Student: The target is a SnoaL-like domain-containing protein, and the site spans helices, strands and loops, mixing hydrophobic and charged side chains. The binder is an antibody Fv.

Target sequence: MITCRQDQHGGRESQVTDSGKRAERPEDLSRFVVERLNAGDVEGLVALYEPGAVLALPDGGVATGSDEIRRAYTHLVADRPAFTPGRQQPTLRNGDLALTSVRLPDGGVTVEVARRQPDGTWLWAIDQPRIPE

Starting binder: VH: QVQLQESGAGLVKPSETLSLTCGVAGGTISYANFSWIRQPPGKGLEWIGEISFGGSTNYNPSLKSRVTISVDTSKSQFSLKLSSVTAADTAVYYCARRLRFGGVPSEFVYWGQGTLVTVSS VL: DIQMTQSPSILSASVGDRVTITCRASQSEDGSMAWYQQKPGKAPTLVIYDANKRYSGVPSRFSGTESGTEFTLTISSLQPDDFATYYCQQLYNGLWTFGQGTKLEIK

Predicted structure:
Amino acid sequence: MITCRQDQHGGRESQVTDSGKRAERPEDLSRFVVERLNAGDVEGLVALYEPGAVLALPDGGVATGSDEIRRAYTHLVADRPAFTPGRQQPTLRNGDLALTSVRLPDGGVTVEVARRQPDGTWLWAIDQPRIPE
Amino acid sequence: QVQLQESGAGLVKPSETLSLTCGVAGGTISYANFSWIRQPPGKGLEWIGEISFGGSTNYNPSLKSRVTISVDTSKSQFSLKLSSVTAADTAVYYCARRLRFGGVPSEFVYWGQGTLVTVSS
Amino acid sequence: DIQMTQSPSILSASVGDRVTITCRASQSEDGSMAWYQQKPGKAPTLVIYDANKRYSGVPSRFSGTESGTEFTLTISSLQPDDFATYYCQQLYNGLWTFGQGTKLEIK
Repeated sequence: MITCRQDQHGGRESQVTDSGKRAERPEDLSRFVVERLNAGDVEGLVALYEPGAVLALPDGGVATGSDEIRRAYTHLVADRPAFTPGRQQPTLRNGDLALTSVRLPDGGVTVEVARRQPDGTWLWAIDQPRIPE
Repeated sequence: QVQLQESGAGLVKPSETLSLTCGVAGGTISYANFSWIRQPPGKGLEWIGEISFGGSTNYNPSLKSRVTISVDTSKSQFSLKLSSVTAADTAVYYCARRLRFGGVPSEFVYWGQGTLVTVSS
Repeated sequence: DIQMTQSPSILSASVGDRVTITCRASQSEDGSMAWYQQKPGKAPTLVIYDANKRYSGVPSRFSGTESGTEFTLTISSLQPDDFATYYCQQLYNGLWTFGQGTKLEIK
């Protein structure tokens, strides 16, 4: 089904997408990943990561770099997820590095390393979406 | 798309073990947790437990002593065994799938069609 | 231990009515809240997740709210397809708990 937005006549808005938002704080990445997962926004998900970032996978493997991360998220969003945000834990920050963590309602815990970019925004360098048990 | 299908005996004698299998087609099994959820006739839903791809289990405390859930990744199947059944265990049994990835759990989006298991002499 | 108390148990209504179903959780914080619709002989289907977000394909007449431990599902103008049983559900501390259900019947 195509939903037409016929109000584009006036020409005043270019679209603004959530995939264009940048993380002003390291914690913003955790909020963005949930929003973009639920929206099926694969390019927006990849954009949360540094080009050389690593992402731990549920099967015990690791996705390294944008192409492998894109492949993992393409597979995941095809299932049309309905993720609920967890409870953000206090961030530990040392200069341009931040350790972020989210406690999940099902008892899981995330750990991520974010790095401040030259433009002052943050990207994930290392993402462990669920600490192994 | 993901498809789930319950199978197993529809009639079980009291004190015996109820045994069901859920076949999984489509989607990735490695990014998901699989649950058994039951519904007695005319009553509400009760979560029984879940299993991850890696075999980690989490059970409803009220049923934990009688429940075993297992996964066979080579067959894309997971199973339920419920021991020492009584008439109170008569229910429609559903298997269901939730994604388990990223910073949050997902809700049960995919369900099987359910299978009635009657516990009767 | 989490309890979900859902009210009313049965709700009779007509097409076009606005209806509200309420669910009260014994524990409010840090849980994941959802609403499911179930038609006779069918498996439940997800309607609302994260308390107030519509799942893909759910009509805009469905909405959810949260206030403390009280969660509501509202259907702003009932359609024939909406007559079903509705369950609230919470995930908290690793336990998935469903409310008792509300049967929404045609008057």

Tutor: All structures here are modeled, and the effects on binding are estimates that no experiment has tested. HC and LC mark the binder's heavy and light chains, each numbered sequentially; unprefixed residues are the target's. Each round mutates the parent, the best design so far.

Student: Consider HC tyrosine 31 to phenylalanine with HC proline 105 to valine. Do they raise, lower, or preserve binding?

Tutor: They raise predicted binding greatly, and this becomes the parent. HC Phe31 keeps Pro58 and Leu76 and adds Ala72, all nonpolar partners. HC Val105 keeps proline's backbone hydrogen bond with Thr84 and its packing against Leu104, Pro105 and Asp106. Valine may suit pairing with a target strand better, but neither mutation can be credited alone.

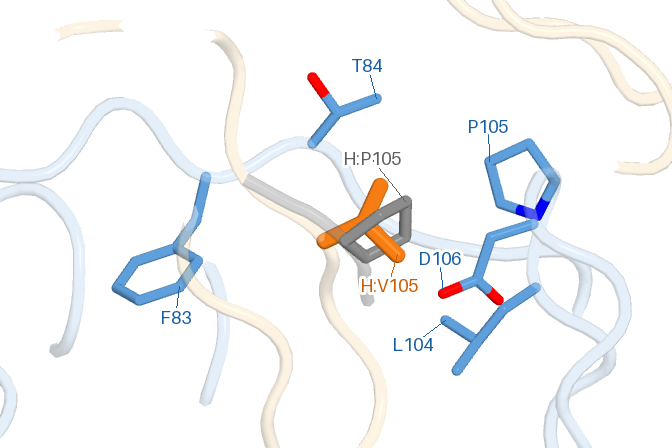
HC proline 105 to valine beside Thr84 and Leu104, with the old side chain gray, the new orange and target residues blue. Dashes in these pictures mark polar contacts in a single prediction; some don't hold up in repeat predictions, and the text doesn't count them.

Student: Do HC valine 104 to isoleucine and LC serine 32 to threonine weaken the interaction?

Tutor: Yes, the modeled interaction weakens, so the parent stays. HC Ile104 still meets Val34, Leu37 and Phe83 but loses Thr84, while LC Thr32 adds Pro105. Each side chain grows by one carbon, perhaps more than the space around Thr84 comfortably accepts.

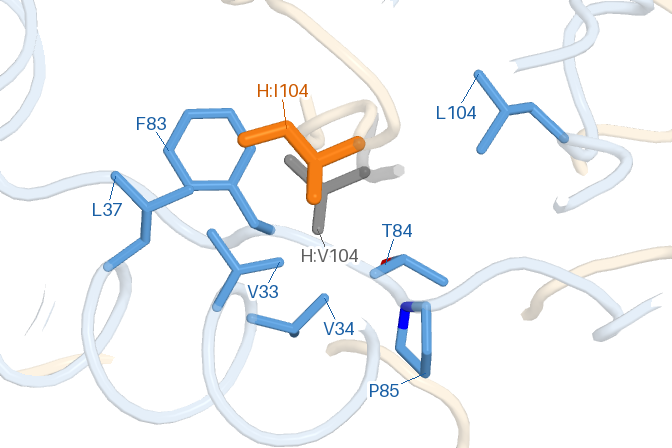
HC valine 104 to isoleucine among Val34, Leu37 and Phe83.

Student: Do HC threonine 28 to arginine, HC phenylalanine 31 to leucine and LC tyrosine 49 to tryptophan cost us any binding?

Tutor: Yes, predicted binding drops, and none is kept. HC Arg28 gains a hydrogen bond to His75, and HC Leu31 trades Ala72 for His75. LC Trp49 keeps tyrosine's partners, but its bulk may disturb neighbors: HC Glu107 loses its backbone bond with Ala82, and LC Asp50 leaves Thr84.

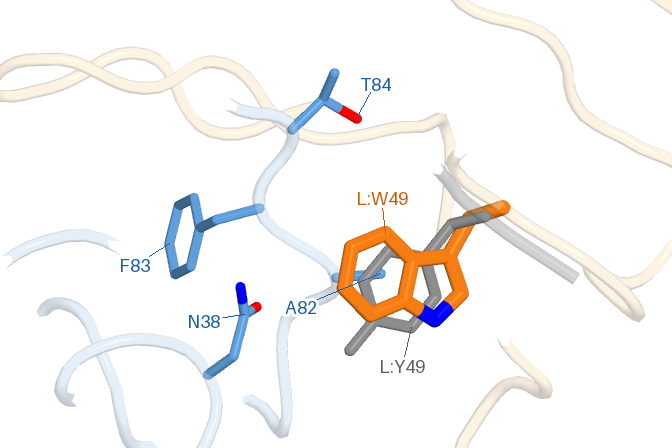
LC tyrosine 49 to tryptophan beside Asn38, Ala82 and Phe83.

Student: Will the target be bound less tightly after HC serine 30 to isoleucine, HC asparagine 33 to tyrosine and LC serine 32 to alanine?

Tutor: No, more tightly in the prediction, so all three carry forward. HC Ile30 rests against Pro58 and Asp59, which serine only grazes. LC Ala32 adds Pro105 to its Thr84 contact, and HC Tyr33 just reaches Arg130. Extra nonpolar contact with the two prolines plausibly helps.

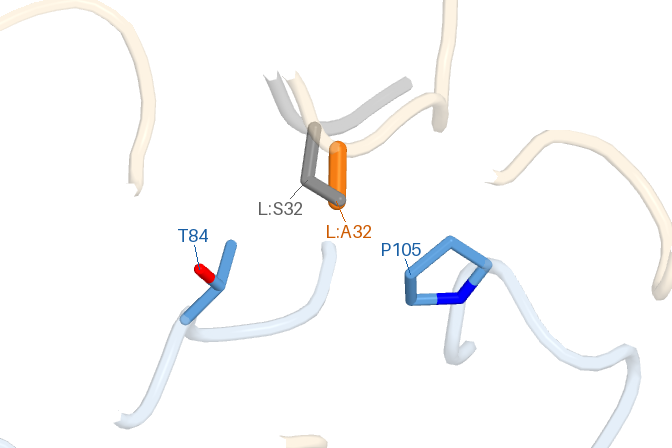
LC serine 32 to alanine next to Thr84 and Pro105.

Student: Consider HC phenylalanine 31 to valine with HC valine 104 to isoleucine. Does binding rise, fall, or hold?

Tutor: Computed binding falls sharply, and the parent stands. HC Val31 retains only Pro58, apparently too short to reach Ala72 and Leu76 on the helix. HC Ile104 keeps valine's partners this time, though it appears in an earlier loss and may contribute.

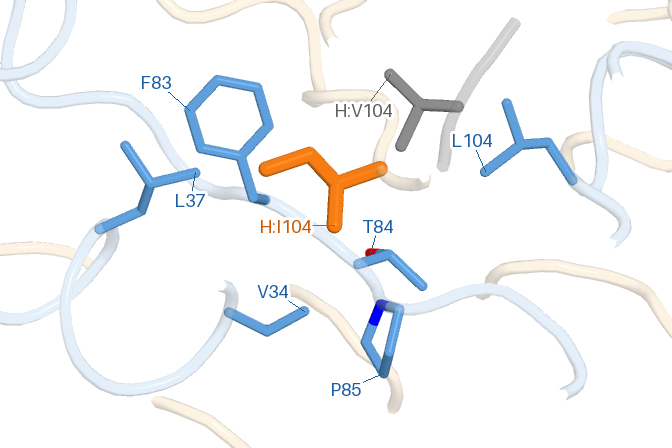
HC valine 104 to isoleucine near Val34, Leu37, Phe83 and Thr84.

Student: Do HC threonine 28 to valine, HC phenylalanine 31 to tyrosine and HC valine 105 to proline weaken the interaction?

Tutor: Yes, severely in the model, so they are dropped. HC Pro105 keeps the Thr84 backbone bond but loses Leu104 and Asp106, and HC Tyr31 loses Ala72. HC Val28 adds a backbone hydrogen bond to Asp79, seemingly too little to offset the lost packing.

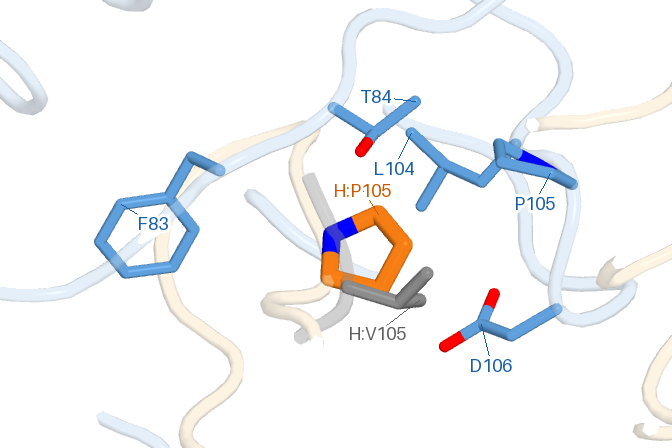
HC valine 105 to proline beside Thr84, Leu104 and Asp106.

Student: Is there a binding cost to HC phenylalanine 31 to tyrosine with HC glycine 102 to proline?

Tutor: Yes, a large predicted cost, leaving the parent unchanged. HC Tyr31 again gives up Ala72. HC Pro102 presses on Pro129, which glycine only skims, while HC Arg100 loses Leu104. Proline restricts the backbone and may prevent a loop shape that glycine allows.

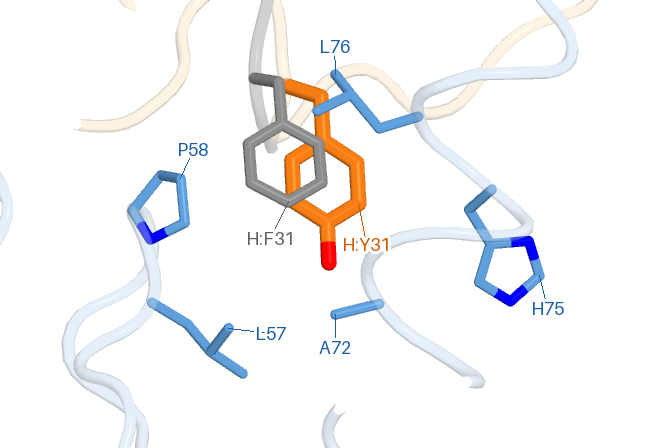
HC phenylalanine 31 to tyrosine near Pro58, Ala72 and Leu76.

Student: Will the target be held less tightly after HC phenylalanine 31 to tyrosine and LC glycine 31 to serine?

Tutor: No, about equally tightly by prediction, and the parent stays. HC Tyr31 now hydrogen bonds to the Ala72 backbone and lies against Pro58, His75 and Leu76; LC Ser31, like glycine, hardly meets Pro105. Tyrosine therefore seems tolerable, which shifts suspicion in the previous two rounds toward its companions, especially the prolines.

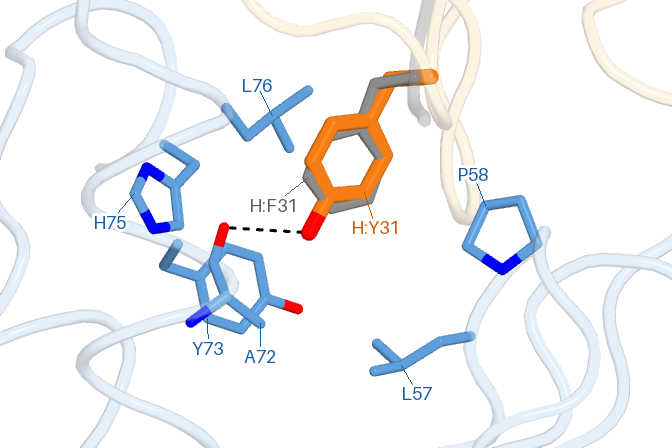
HC phenylalanine 31 to tyrosine with Pro58, Ala72, His75 and Leu76.

Student: Consider HC glutamate 107 to alanine and HC valine 109 to threonine. Do they raise, lower, or preserve binding?

Tutor: They raise expected binding, giving a new parent. HC Ala107 preserves the backbone bond with Ala82, which needs no glutamate side chain, and HC Thr109 stays at the fringe of Arg80 and Ala82. Elsewhere HC Phe53 gains Asp59 and LC Ser56 gains Arg80, but HC Leu99 loses packing, so the contacts offer no clear explanation.

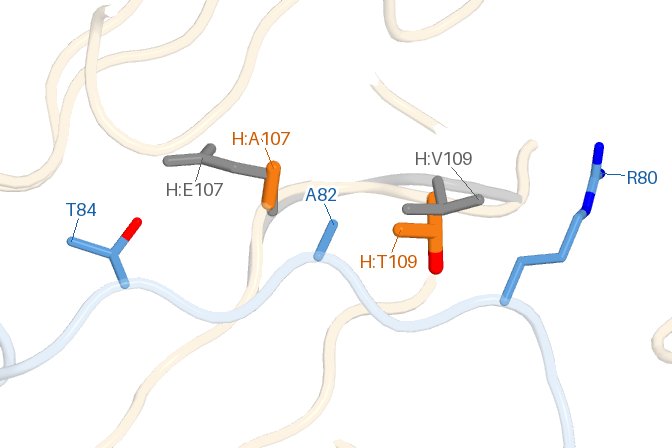
HC glutamate 107 to alanine and HC valine 109 to threonine near Arg80, Ala82 and Thr84.

Student: Do HC phenylalanine 53 to tyrosine, LC glycine 31 to isoleucine and LC methionine 33 to isoleucine weaken the interaction?

Tutor: No, the computed interaction is essentially unaffected, and the parent remains. HC Tyr53 leans on Asp59 as phenylalanine does, so its hydroxyl seems to add little. LC Ile31 only brushes Thr84 and Pro105, and LC Ile33, like methionine, makes no lasting contact.

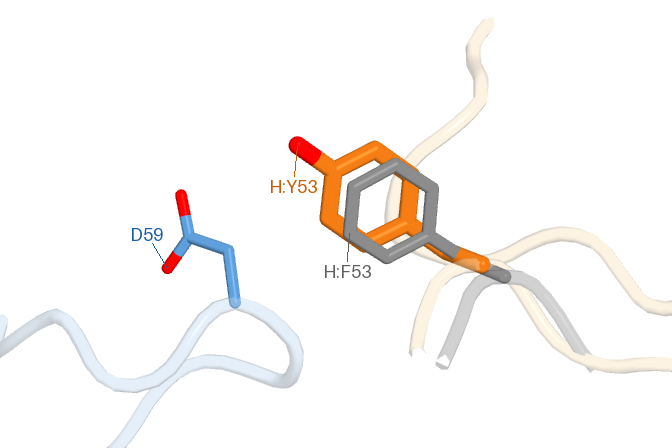
HC phenylalanine 53 to tyrosine beside Asp59.

Student: Do LC glycine 31 to isoleucine, LC asparagine 52 to threonine and LC arginine 54 to leucine cost us anything?

Tutor: No cost; predicted binding holds, though they are not adopted. LC Ile31 again skirts Thr84 and Pro105, and the other two positions have no stable target partner before or after, which probably explains the indifference.

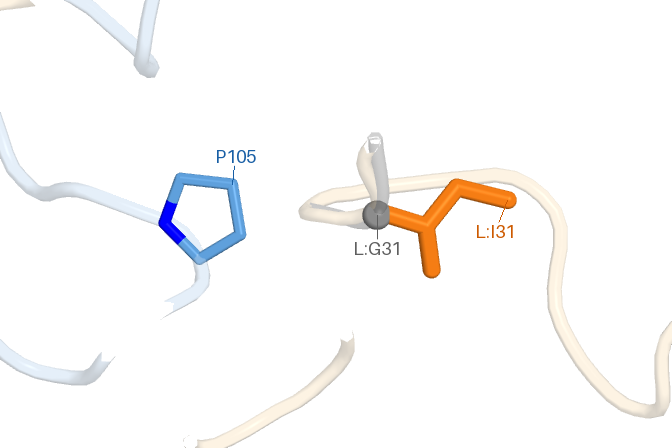
LC glycine 31 to isoleucine near Pro105.

Student: Will the target be bound less tightly after HC arginine 98 to alanine and LC glycine 31 to isoleucine?

Tutor: No, more tightly in the model, and this becomes the parent. HC Ala98 gives up a salt bridge with Asp106, but HC Arg100 has its own and now also packs against that residue. HC Leu99 regains Leu76, and HC Phe101 picks up Leu57. LC Ile31 stays peripheral, as in two neutral rounds, so one inference is that removing a redundant arginine lets the loop settle.

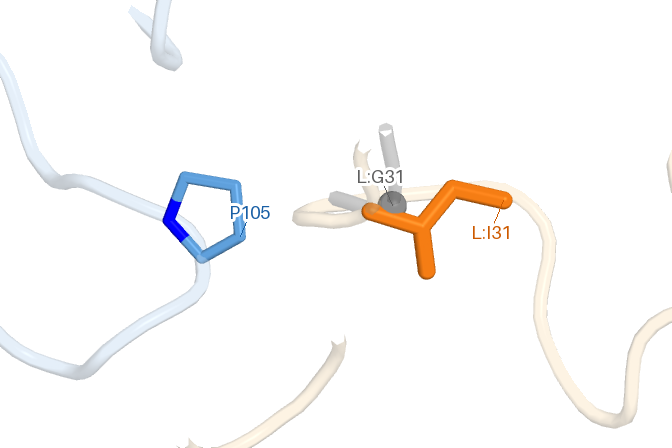
LC glycine 31 to isoleucine alongside Pro105.

Student: Consider HC phenylalanine 31 to leucine, HC glycine 102 to methionine and LC tyrosine 49 to phenylalanine. Does binding rise, fall, or hold?

Tutor: Predicted binding falls steeply, so none carries forward. HC Leu31 loses Ala72, while LC Phe49 keeps tyrosine's partners. HC Met102 reaches Leu55, Tyr73, Asp127 and Pro129, but added contact need not mean better fit. Like proline, it may distort a turn that relies on glycine, although neither replacement is tested alone.

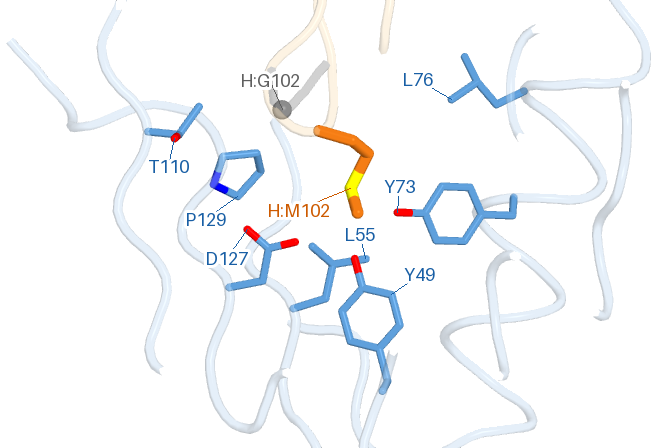
HC glycine 102 to methionine among Leu55, Tyr73, Asp127 and Pro129.

Student: Do HC phenylalanine 31 to aspartate, LC serine 56 to arginine and LC asparagine 93 to serine weaken the interaction?

Tutor: Yes, the modeled interaction weakens greatly, and the parent stands. HC Asp31 loses Pro58 and Ala72 and leaves a charge against hydrophobic Leu76, while LC Arg56 brings positive charge close to Arg80. Both are plausible penalties. LC Ser93 preserves the backbone bond with Pro105.

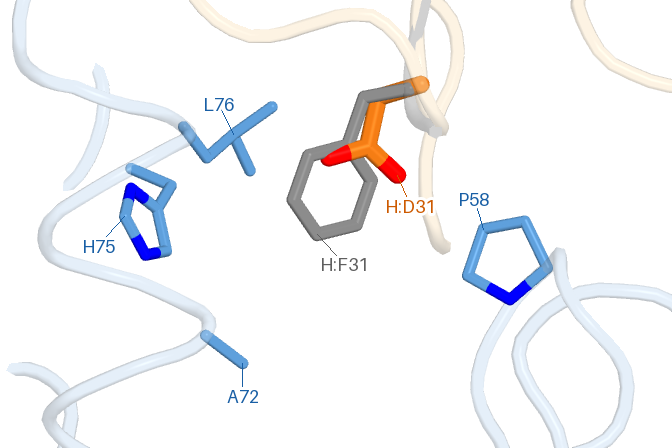
HC phenylalanine 31 to aspartate near Pro58, Ala72 and Leu76.

Student: Do HC tyrosine 33 to threonine and HC leucine 99 to isoleucine cost us any binding?

Tutor: Yes, some computed binding is lost, so both are dropped. HC Ile99 keeps Phe83 but loses Leu76, suggesting that branching nearer the backbone fits this patch less well. HC Thr33 also forfeits tyrosine's faint contact with Arg130, and HC Phe101 loses Leu57.

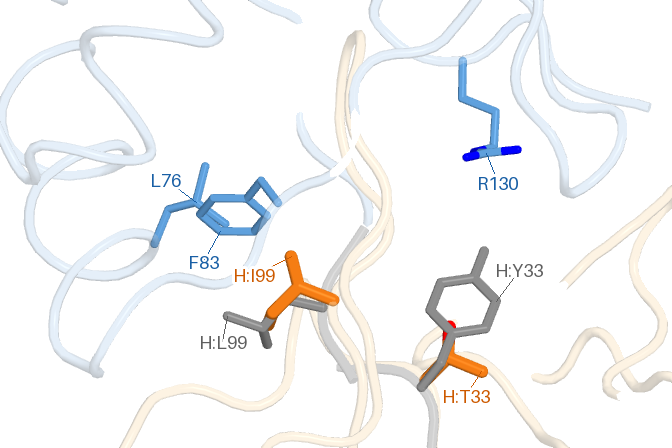
HC leucine 99 to isoleucine and HC tyrosine 33 to threonine with Leu76, Phe83 and Arg130.

Student: Will the target be held less tightly after LC isoleucine 31 to serine and LC serine 56 to glutamine?

Tutor: No, about equally tightly by prediction, so the parent stays. LC Ser31 grazes Thr84 and Pro105 just as isoleucine does. LC Gln56 keeps serine's contact with Arg80 and, being neutral, presumably avoids the repulsion that arginine brings.

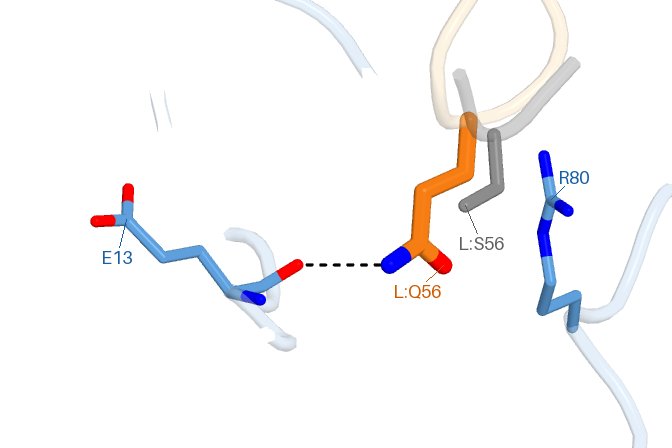
LC serine 56 to glutamine near Glu13 and Arg80.

Student: Which design is best overall?

Tutor: The parent from round twelve, with a confidently modeled interface and far better predicted binding than the start. Its new residues are HC Ile30, HC Phe31, HC Tyr33, HC Ala98, HC Val105, HC Ala107, HC Thr109, LC Ile31 and LC Ala32.

Its sequence: VH: QVQLQESGAGLVKPSETLSLTCGVAGGTIIFAYFSWIRQPPGKGLEWIGEISFGGSTNYNPSLKSRVTISVDTSKSQFSLKLSSVTAADTAVYYCARALRFGGVVSAFTYWGQGTLVTVSS VL: DIQMTQSPSILSASVGDRVTITCRASQSEDIAMAWYQQKPGKAPTLVIYDANKRYSGVPSRFSGTESGTEFTLTISSLQPDDFATYYCQQLYNGLWTFGQGTKLEIK

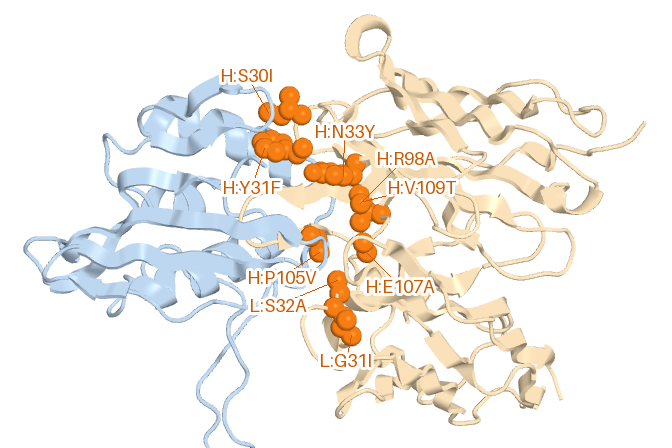
The whole final complex, with the target pale blue, the binder pale orange and side chains that differ from the start as orange spheres.

Student: What does this target want from a binder?

Tutor: The predictions favor a hydrophobic center supplied by the third HC binding loop: HC Leu99 against Leu76 and Phe83, HC Phe101 among Leu55, Leu57 and Tyr73, and HC Val104 against Val34, Leu37 and Phe83. Compact HC Val105 and HC Ala107 pair through their backbones with Thr84 and Ala82. Alongside, the models prefer an aromatic ring at HC position 31, spanning Pro58 and the helix, with nonpolar HC Ile30 beside it.

Around that center, the best design keeps salt bridges from HC Arg97 to Asp79, HC Arg100 to Asp106 and LC Asp30 to Arg87, plus the rings of LC Tyr49 and LC Tyr55 near Ala82. One arginine seems enough for Asp106. Small LC Ala32 suits Thr84, while LC position 31 is permissive.

Because the mutations come in groups, the cautions are inferences. The predictions favor avoiding aliphatic or charged residues at HC position 31, replacements for HC Gly102, proline at HC position 105, isoleucine at HC positions 99 and 104, and positive charge facing Arg80.